Q: What is the target, and where is the site?

A: It is subunit E of a Clostridium V-type proton ATPase, possibly just one domain of it. The site spans helical surface rich in lysine and an adjoining loop. The binder is a nanobody, numbered sequentially along its chain, without an antibody scheme. All complexes here are modeled, so structures and outcomes alike are predictions, not measurements.

Q: The target sequence is: MVTIEDKLKLFSKIVFDKIDEELKSEFVAFQSEKEEILRNEEDKVNKEREREINAIKKKAEVKKREIISKAKIEKQKDILKLKENMIDSLLEELIMKLKEYTQCEDYKKYLYKEINLALTQFKNDQFILYLNKQDYEKYKEEIKCKILNSNVSIEETKEDVIGGFILQDKDMKYRIDNTLLNKVHNYKEKVGIKVTEALS

The starting nanobody is: QVQLQESGGGLVQPGGSLRLSCAASGSISSLYNMGWYRQAPGKQREPVAISLAGGRTNYAEPVKGRFTISRDNAQNKVYLQMNSLKPEDTAVYYCWLYDVYSADDSWGQGTQVTVSS

Predicted structure:
């Protein structure tokens, strides 16, 4: 037999069980929402961290390349300066040896031979032979007598050319520069060009 | 080592002509200048006419137009044709050879040319 008290107990149990199930369901939904928010924030932080790390890596890589490039440029400058100093020292020594050579009897024979050969190559009658001061004073009269014709005059050059001669047509059509200074200058240019090409 | 032999000198009247000849022998270079110098009594030896190795010639001013130098490279000879001779041309005439490679001179013994009426 069911009493009023039995019906009240059953109704009370049904209401509490329904409330308890609703509270548990809301709590599970809240935990799920909380976990989803935490995962989303964690993903945002991780992506931002990766962007910052990559930016730092790129900046470091640029700085590394700058340091290496600058060091390479400075090394190349030092090598080029050393090479230039070596070439200049060789040219100074060559000039000193050429000045000694111009005092020798072998130089006189060389000078006279080269003047004769130059004169045999040209058909023109009107030339000026330029010598430096020292060779002009030493050799002018002998060259006039033995080597030149009446159409060739001898003059002193105003420039220091170590030795050798310049043969120039009076009409300014032909010029031979057979000076020792010109030969040194041509060798310096040729050596410089060849070394630059080899370093390329 | 180079020997030079002159010929053709002598006595001639003013306005006359002579032809000098010089033959070179011995160790002769492939490139040489050759010609004539002269020396009058009491004067220095002076160039008269030079045949350069390339075929060019050089004449002293007093002899231009009167003297002609010519050369036979095959026989290593040089000739001096002297025309319209004057008393001031009286001198000993020397053959001269200049070796272009060695820069050395060679001289003949000379031949007398006298221009007198």
């Amino acid at each position: 037999m069911v009493t009023i008290e039995d019906k009240l107990k059953l109704f009370s149990k049904i209401v509490f069980d329904k409330i308890d199930e609703e509270l548990k369901s809301e709590f599970v939904a809240f935990q799920s929402e909380k976990e989803e928010i935490l995962r989303n924030e964690e993903d945002k932080v991780n992506k931002e961290r990766e962007r910052e790390i990559n930016a730092i890596k790129k900046k470091a890589e640029v700085k590394k390349r700058e340091i290496i490039s600058k060091a390479k440029i400075e090394k190349q400058k030092d090598i080029l300066k050393l090479k230039e100093n070596m070439i200049d020292s060789l040219l100074e020594e060559l000039i000193m040896k050429l000045k000694e050579y111009t005092q020798c009897e072998d130089y006189k024979k060389y000078l006279y031979k080269e003047i004769n050969l130059a004169l045999t190559q040209f058909k023109n009658d009107q030339f000026i032979l330029y010598l430096n001061k020292q060779d002009y004073e030493k050799y002018k009269e002998e060259i006039k007598c033995k080597i030149l014709n009446s159409n060739v005059s001898i003059e002193e050059t105003k420039e220091d050319v170590i030795g050798g001669f310049i043969l120039q047509d009076k009409d300014m059509k032909y010029r031979i520069d057979n000076t020792l200074l010109n030969k040194v200058h041509n060798y310096k240019e040729k050596v410089g060009i060849k070394v630059t090409e080899a370093l390329s | 080592q180079v020997q030079l032999q002159e010929s053709g000198g002598g006595l001639v009247q003013p306005g006359g002509s002579l032809r000098l000849s010089c033959a070179a022998s011995g160790s002769i270079s492939s490139l040489y200048n050759m010609g004539w110098y002269r020396q009058a009594p009491g004067k220095q030896r002076e160039p008269v006419a030079i045949s350069l190795a390339g075929g060019r010639t050089n004449y002293a001013e007093p002899v231009k137009g009167r003297f002609t130098i010519s050369r036979d490279n095959a026989q290593n000879k040089v000739y001096l044709q002297m025309n319209s001779l004057k008393p001031e041309d009286t001198a000993v005439y020397y053959c001269w050879l200049y070796d272009v490679y060695s820069a050395d001179d060679s001289w003949g013994q000379g031949t007398q040319v006298t221009v007198s009426s």

How do they meet?

A: The binder's CDR3 lies against the target's helical K109, K113, N116 and K146. N33 in CDR1 hydrogen-bonds to target N116 and the K146 backbone, while CDR2 meets the I147–S150 loop and reaches F122–D125. Each variant is compared with the template, the best design so far.

Q: What does N58H in CDR2 do?

A: It is predicted to bind more tightly and becomes the template. Asparagine hydrogen-bonds to the backbone of target L148 and S150 and touches N149; histidine instead rests against K144, and the pose shifts. Binder N33 now bonds to the C145 and I147 backbone, binder I50 meets C145, and binder R56 loses its bonds to F122 and K123. The benefit may come from this whole reseating.

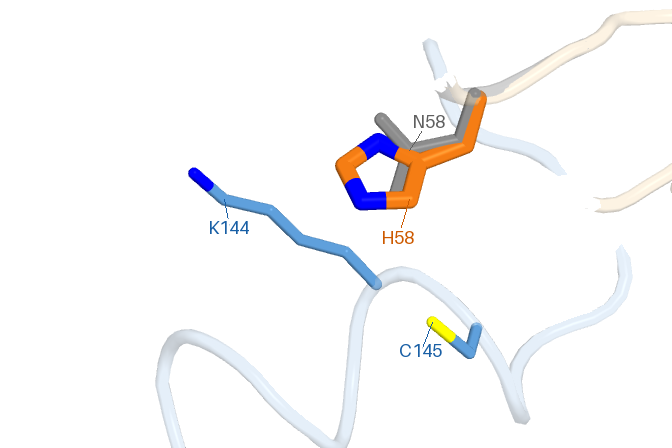
N58H near target K144 and C145, with the old binder laid onto the new pose (old side chain gray, new orange, target blue). Only one of the repeated predictions is pictured each time, with dashes for its possible hydrogen bonds; some don't hold up in repeat predictions, and the text doesn't count them.

Q: And N33L in CDR1?

A: The calculation strongly disfavors it. Leucine is similar in size to asparagine but lacks the amide that bonds to the backbone of target C145 and I147. The model finds no reliable placement for the binder, suggesting that those bonds anchor it.

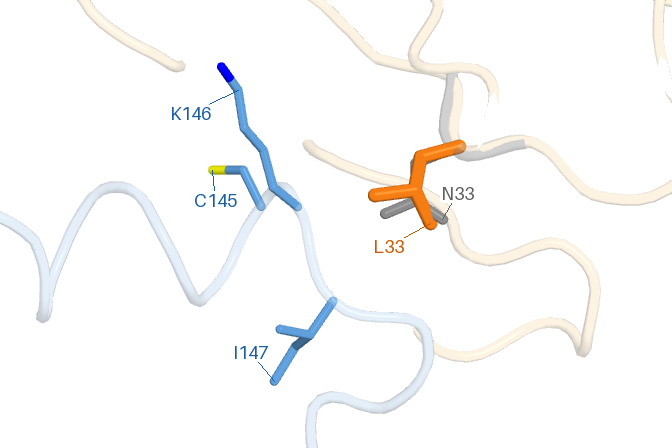
N33L laid onto the template's pose, beside target C145, K146 and I147.

Q: What about A103D in CDR3?

A: This variant is much less likely to bind, by the model. Alanine nestles against target K109 and K113, and with aspartate the pose becomes uncertain. An acid might seem suited to lysines, but the spot may need a small nonpolar group against their hydrocarbon stems.

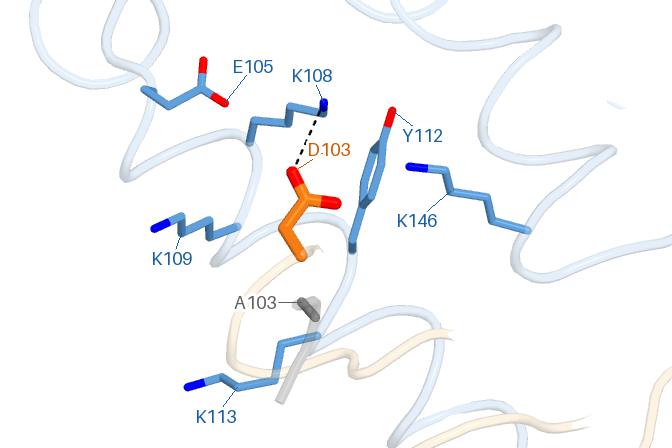
A103D among target residues including K109, Y112 and K113.

Q: How does L31K in CDR1 fare?

A: The predicted effect is neutral. Leucine touches target L148, whereas lysine finds no lasting partner. Binder G54 loses its backbone bond with L148, and binder V100 trades packing against N116 for a backbone hydrogen bond to it. These differences may be minor or may cancel. The template keeps leucine.

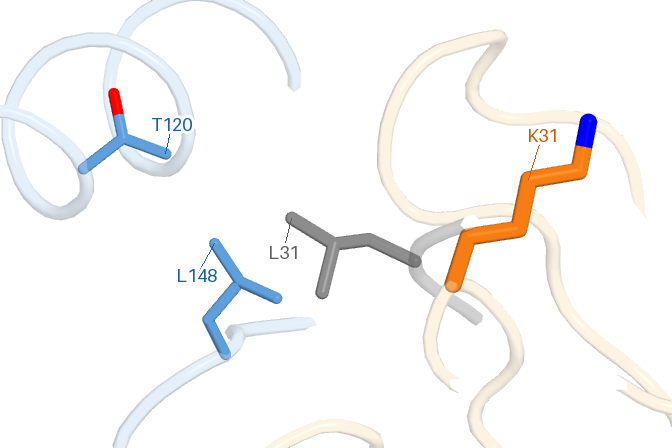
L31K near target T120 and L148.

Q: What follows from D105E in CDR3?

A: It is expected to be a stronger binder, and the change is carried forward. Both acids form a salt bridge with target K146, but glutamate also lies against that lysine. Its extra methylene probably allows closer packing while preserving the charge pair.

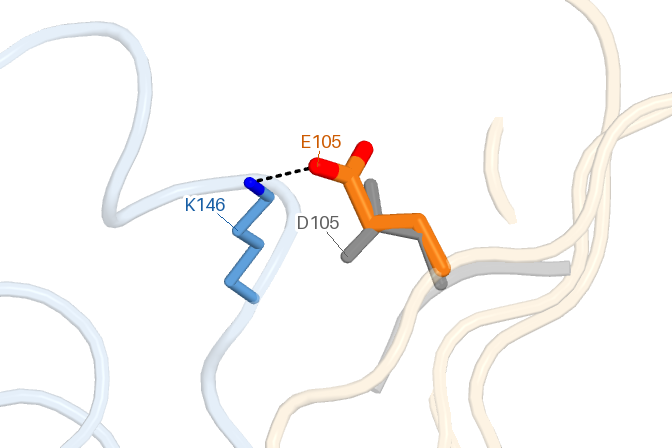
D105E beside target K146.

Q: And T57L in CDR2?

A: It is predicted to bind more weakly. Threonine only grazes target S150, and leucine makes no consistent contact. So small a difference does not readily explain the decline.

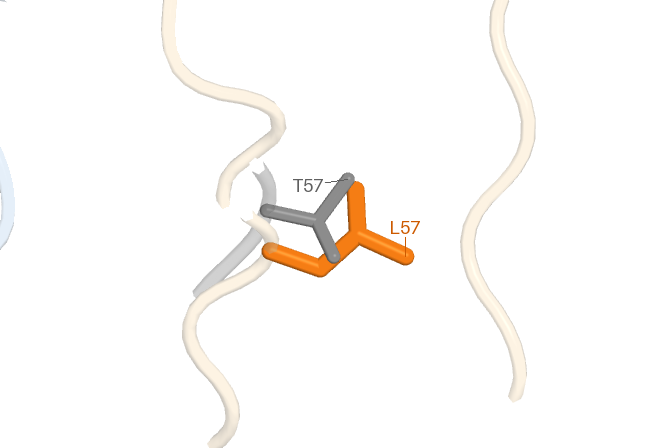
T57L, with no target residue close enough to draw.

Q: What does Y101M in CDR3 do?

A: The calculation favors it, so it joins the template. Tyrosine only brushes target K113, while methionine settles against L117, and the backbone of binder V100 gains a hydrogen bond to N116. A flexible nonpolar chain plausibly reaches that leucine more easily than a rigid ring.

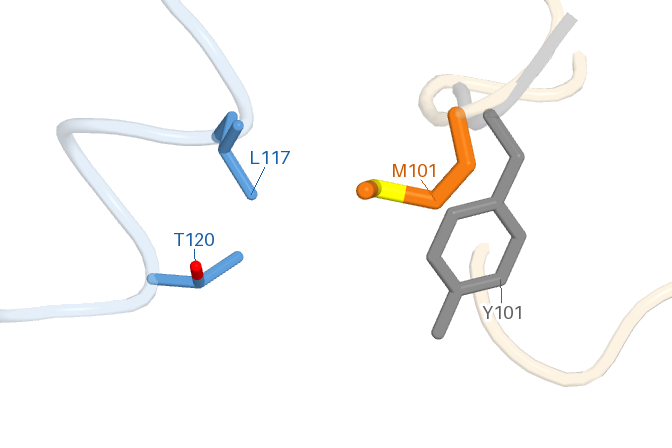
Y101M near target L117 and T120.

Q: How about L52P in CDR2?

A: The predicted effect is negative. Leucine lightly touches target K144, C145 and I147–N149; proline skims I147, L148 and S150. Binder H58 leaves K144 for S150, and the backbone of binder R56 bonds to S150. Proline's constrained backbone may pull CDR2 into a less suitable position.

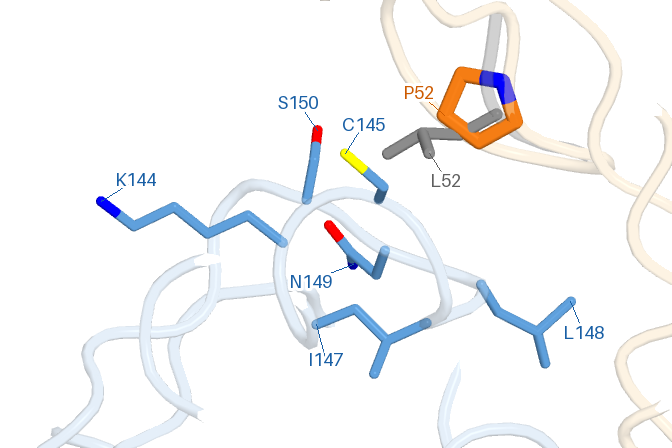
L52P beside target K144, C145 and I147–S150.

Q: What happens with Y98W in CDR3?

A: It is expected to be a far weaker binder. Tyrosine lies against target K146, but tryptophan yields no dependable complex. Its double ring may be too bulky for the space.

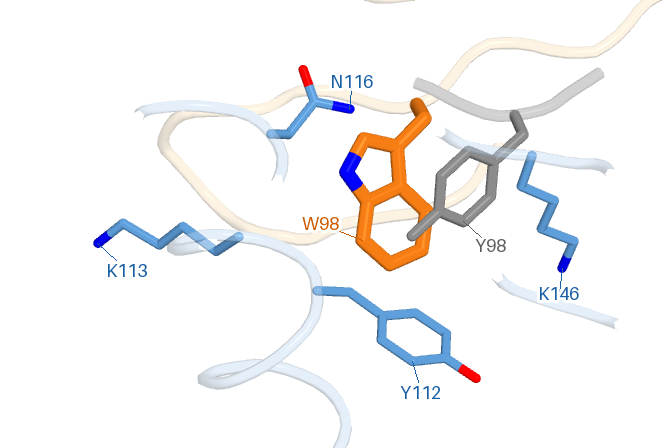
Y98W near target Y112, K113, N116 and K146.

Q: And N33R in CDR1?

A: The predicted effect is strongly negative, and the pose is unresolved. Arginine can donate hydrogen bonds, but is probably too long to reproduce asparagine's bonds to the target's C145 and I147 backbone. It also brings positive charge near K144 and K146.

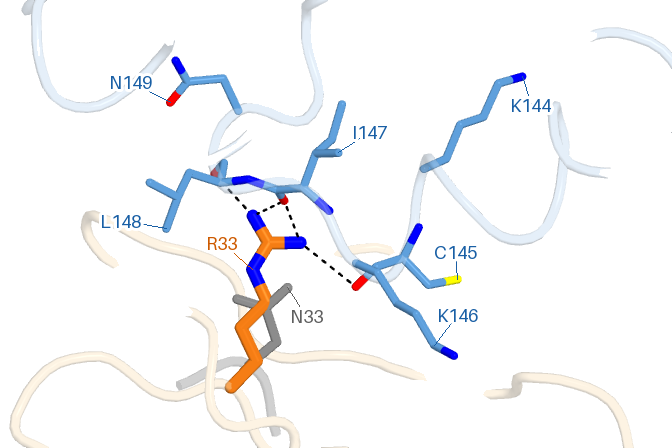
N33R beside target residues K144–N149.

Q: What does T57L do now that the template carries M101?

A: Predicted binding is about unchanged, and threonine stays. Neither residue keeps contact with the target here. The earlier penalty does not recur, for reasons the contacts leave unclear.

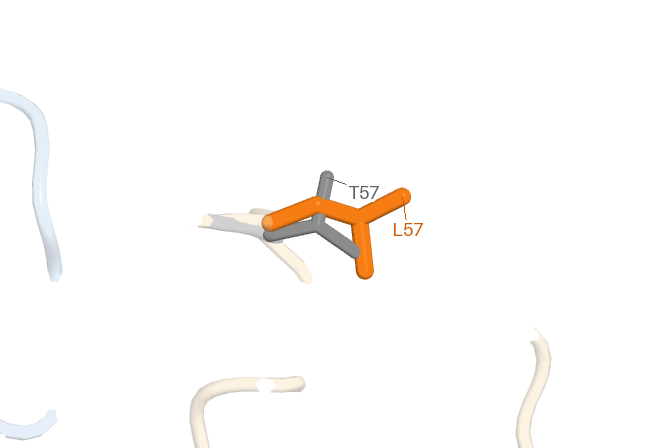
T57L in the M101 template, with no target residue near enough to show.

Q: What about Y98R in CDR3?

A: The model makes it much less likely to bind. The ring against target K146 is gone, and no trustworthy pose emerges. Arginine would also place like charges together.

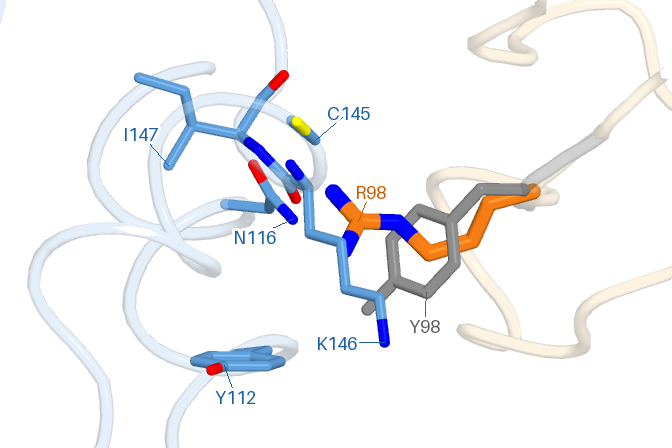
Y98R laid onto the template's pose, near target Y112, N116 and K146.

Q: And Y98D?

A: It too is strongly disfavored by the calculation, with no clear binding arrangement. Aspartate could complement the charge of target K146, but lacks tyrosine's broad face. Since both charges fare badly, shape and packing seem to matter most here.

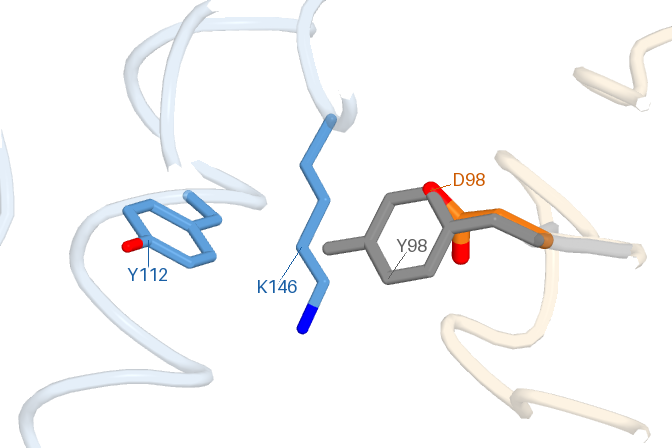
Y98D laid onto the template's pose, near target Y112 and K146.

Q: How does N33Y in CDR1 fare?

A: It is predicted to bind far more weakly, and the model cannot place it with confidence. Tyrosine's hydroxyl sits beyond a large ring, probably in the wrong place for the backbone of target C145 and I147. Like leucine and arginine, it cannot supply a short amide.

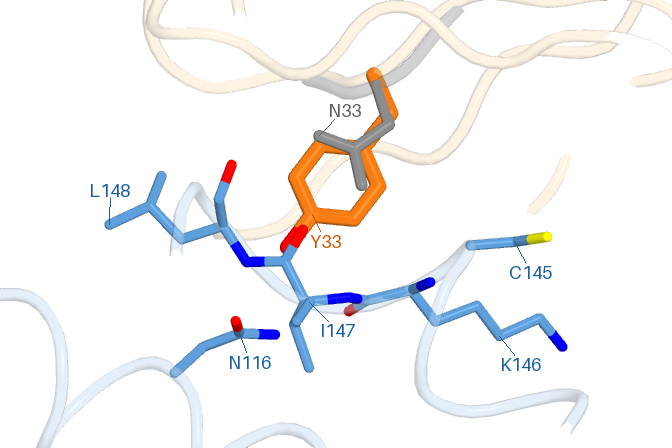
N33Y laid onto the template's pose, near target N116 and C145–L148.

Q: What does E105L in CDR3 do?

A: A much weaker binder is expected. Leucine cannot form glutamate's salt bridge with target K146, and the complex becomes uncertain. Both acids support a pose, so the negative charge appears essential.

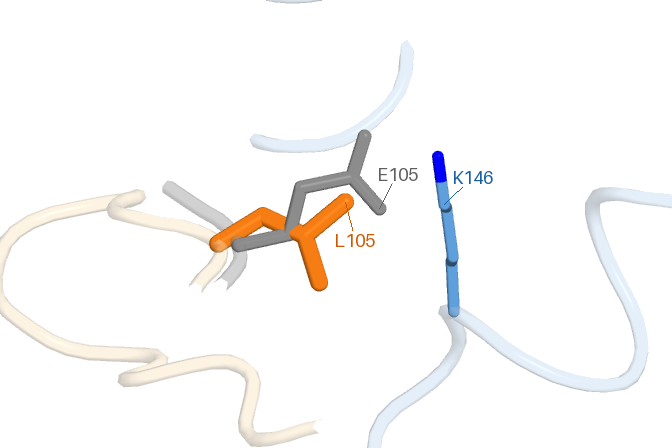
E105L laid onto the template's pose, beside target K146.

Q: And R56Y in CDR2?

A: The calculation has no real preference, so arginine remains. Both side chains rest against target S150, a contact that apparently needs no positive charge.

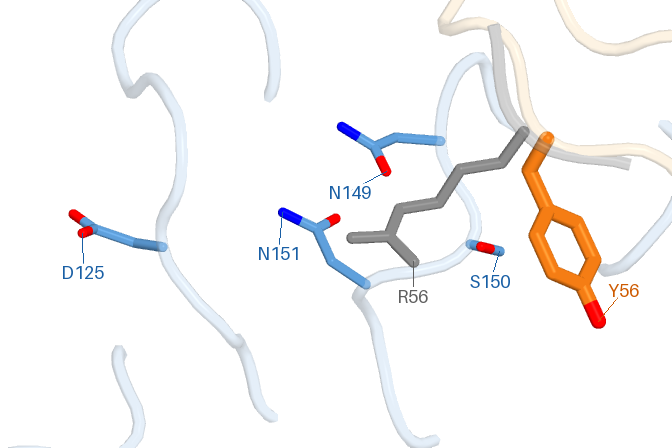
R56Y near target D125 and N149–N151.

Q: What about Y98F in CDR3?

A: It is predicted to bind about as well, and the template keeps tyrosine. Phenylalanine preserves the contact with target K146. The hydroxyl thus looks dispensable, while the six-membered ring is what both tolerated residues share.

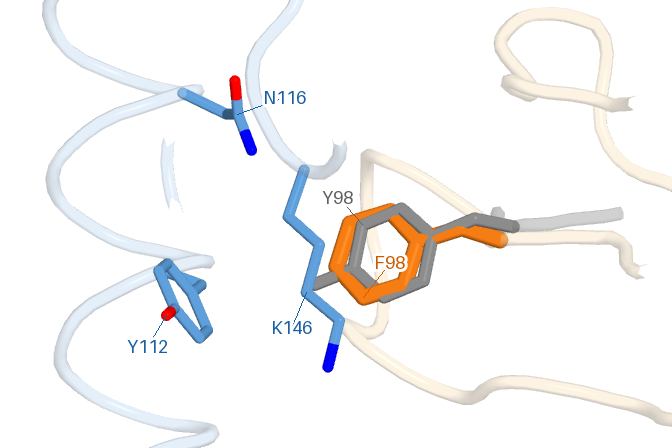
Y98F near target Y112, N116 and K146.

Q: How does R56F in CDR2 fare?

A: The predicted effect is negligible, leaving the template unchanged. Phenylalanine keeps arginine's contact with target S150 and adds N149, while binder H58 loses K144. That gain and loss may offset each other.

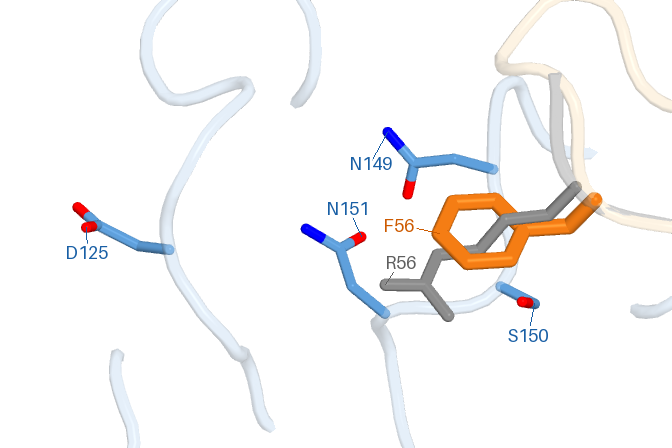
R56F near target D125 and N149–N151.

Q: Which design is best overall?

A: The one carrying N58H/Y101M/D105E. It is predicted to bind far more tightly than the starting nanobody, though confidence in its modeled interface is only moderate.

Its sequence is: QVQLQESGGGLVQPGGSLRLSCAASGSISSLYNMGWYRQAPGKQREPVAISLAGGRTHYAEPVKGRFTISRDNAQNKVYLQMNSLKPEDTAVYYCWLYDVMSADESWGQGTQVTVSS

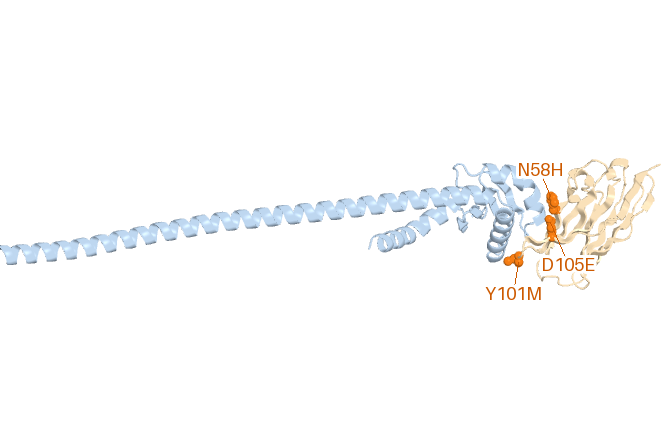
The whole final complex, with the target pale blue, the binder pale orange and side chains that differ from the start as orange spheres.

Q: What does this target want from a binder?

A: The predictions favor a close fit around target C145–I147. That means asparagine at binder position 33 to bond to the backbone, tyrosine or phenylalanine at 98 against K146, and an acid at 105, preferably glutamate, to pair with that lysine. They also favor histidine at 58 near target K144, methionine at 101 against L117, and small alanine at 103 beside K109 and K113. Binder P47, I50 and W96 surround target C145, and binder D104 pairs with K109, though no variant tests these contacts.

Binder positions 31 and 56 tolerate the changes tried without predicted gain, and leucine at 57 is neutral at best. The predictions argue against leucine, arginine or tyrosine at 33, proline at 52, tryptophan or either charge at 98, aspartate at 103, and losing the acid at 105.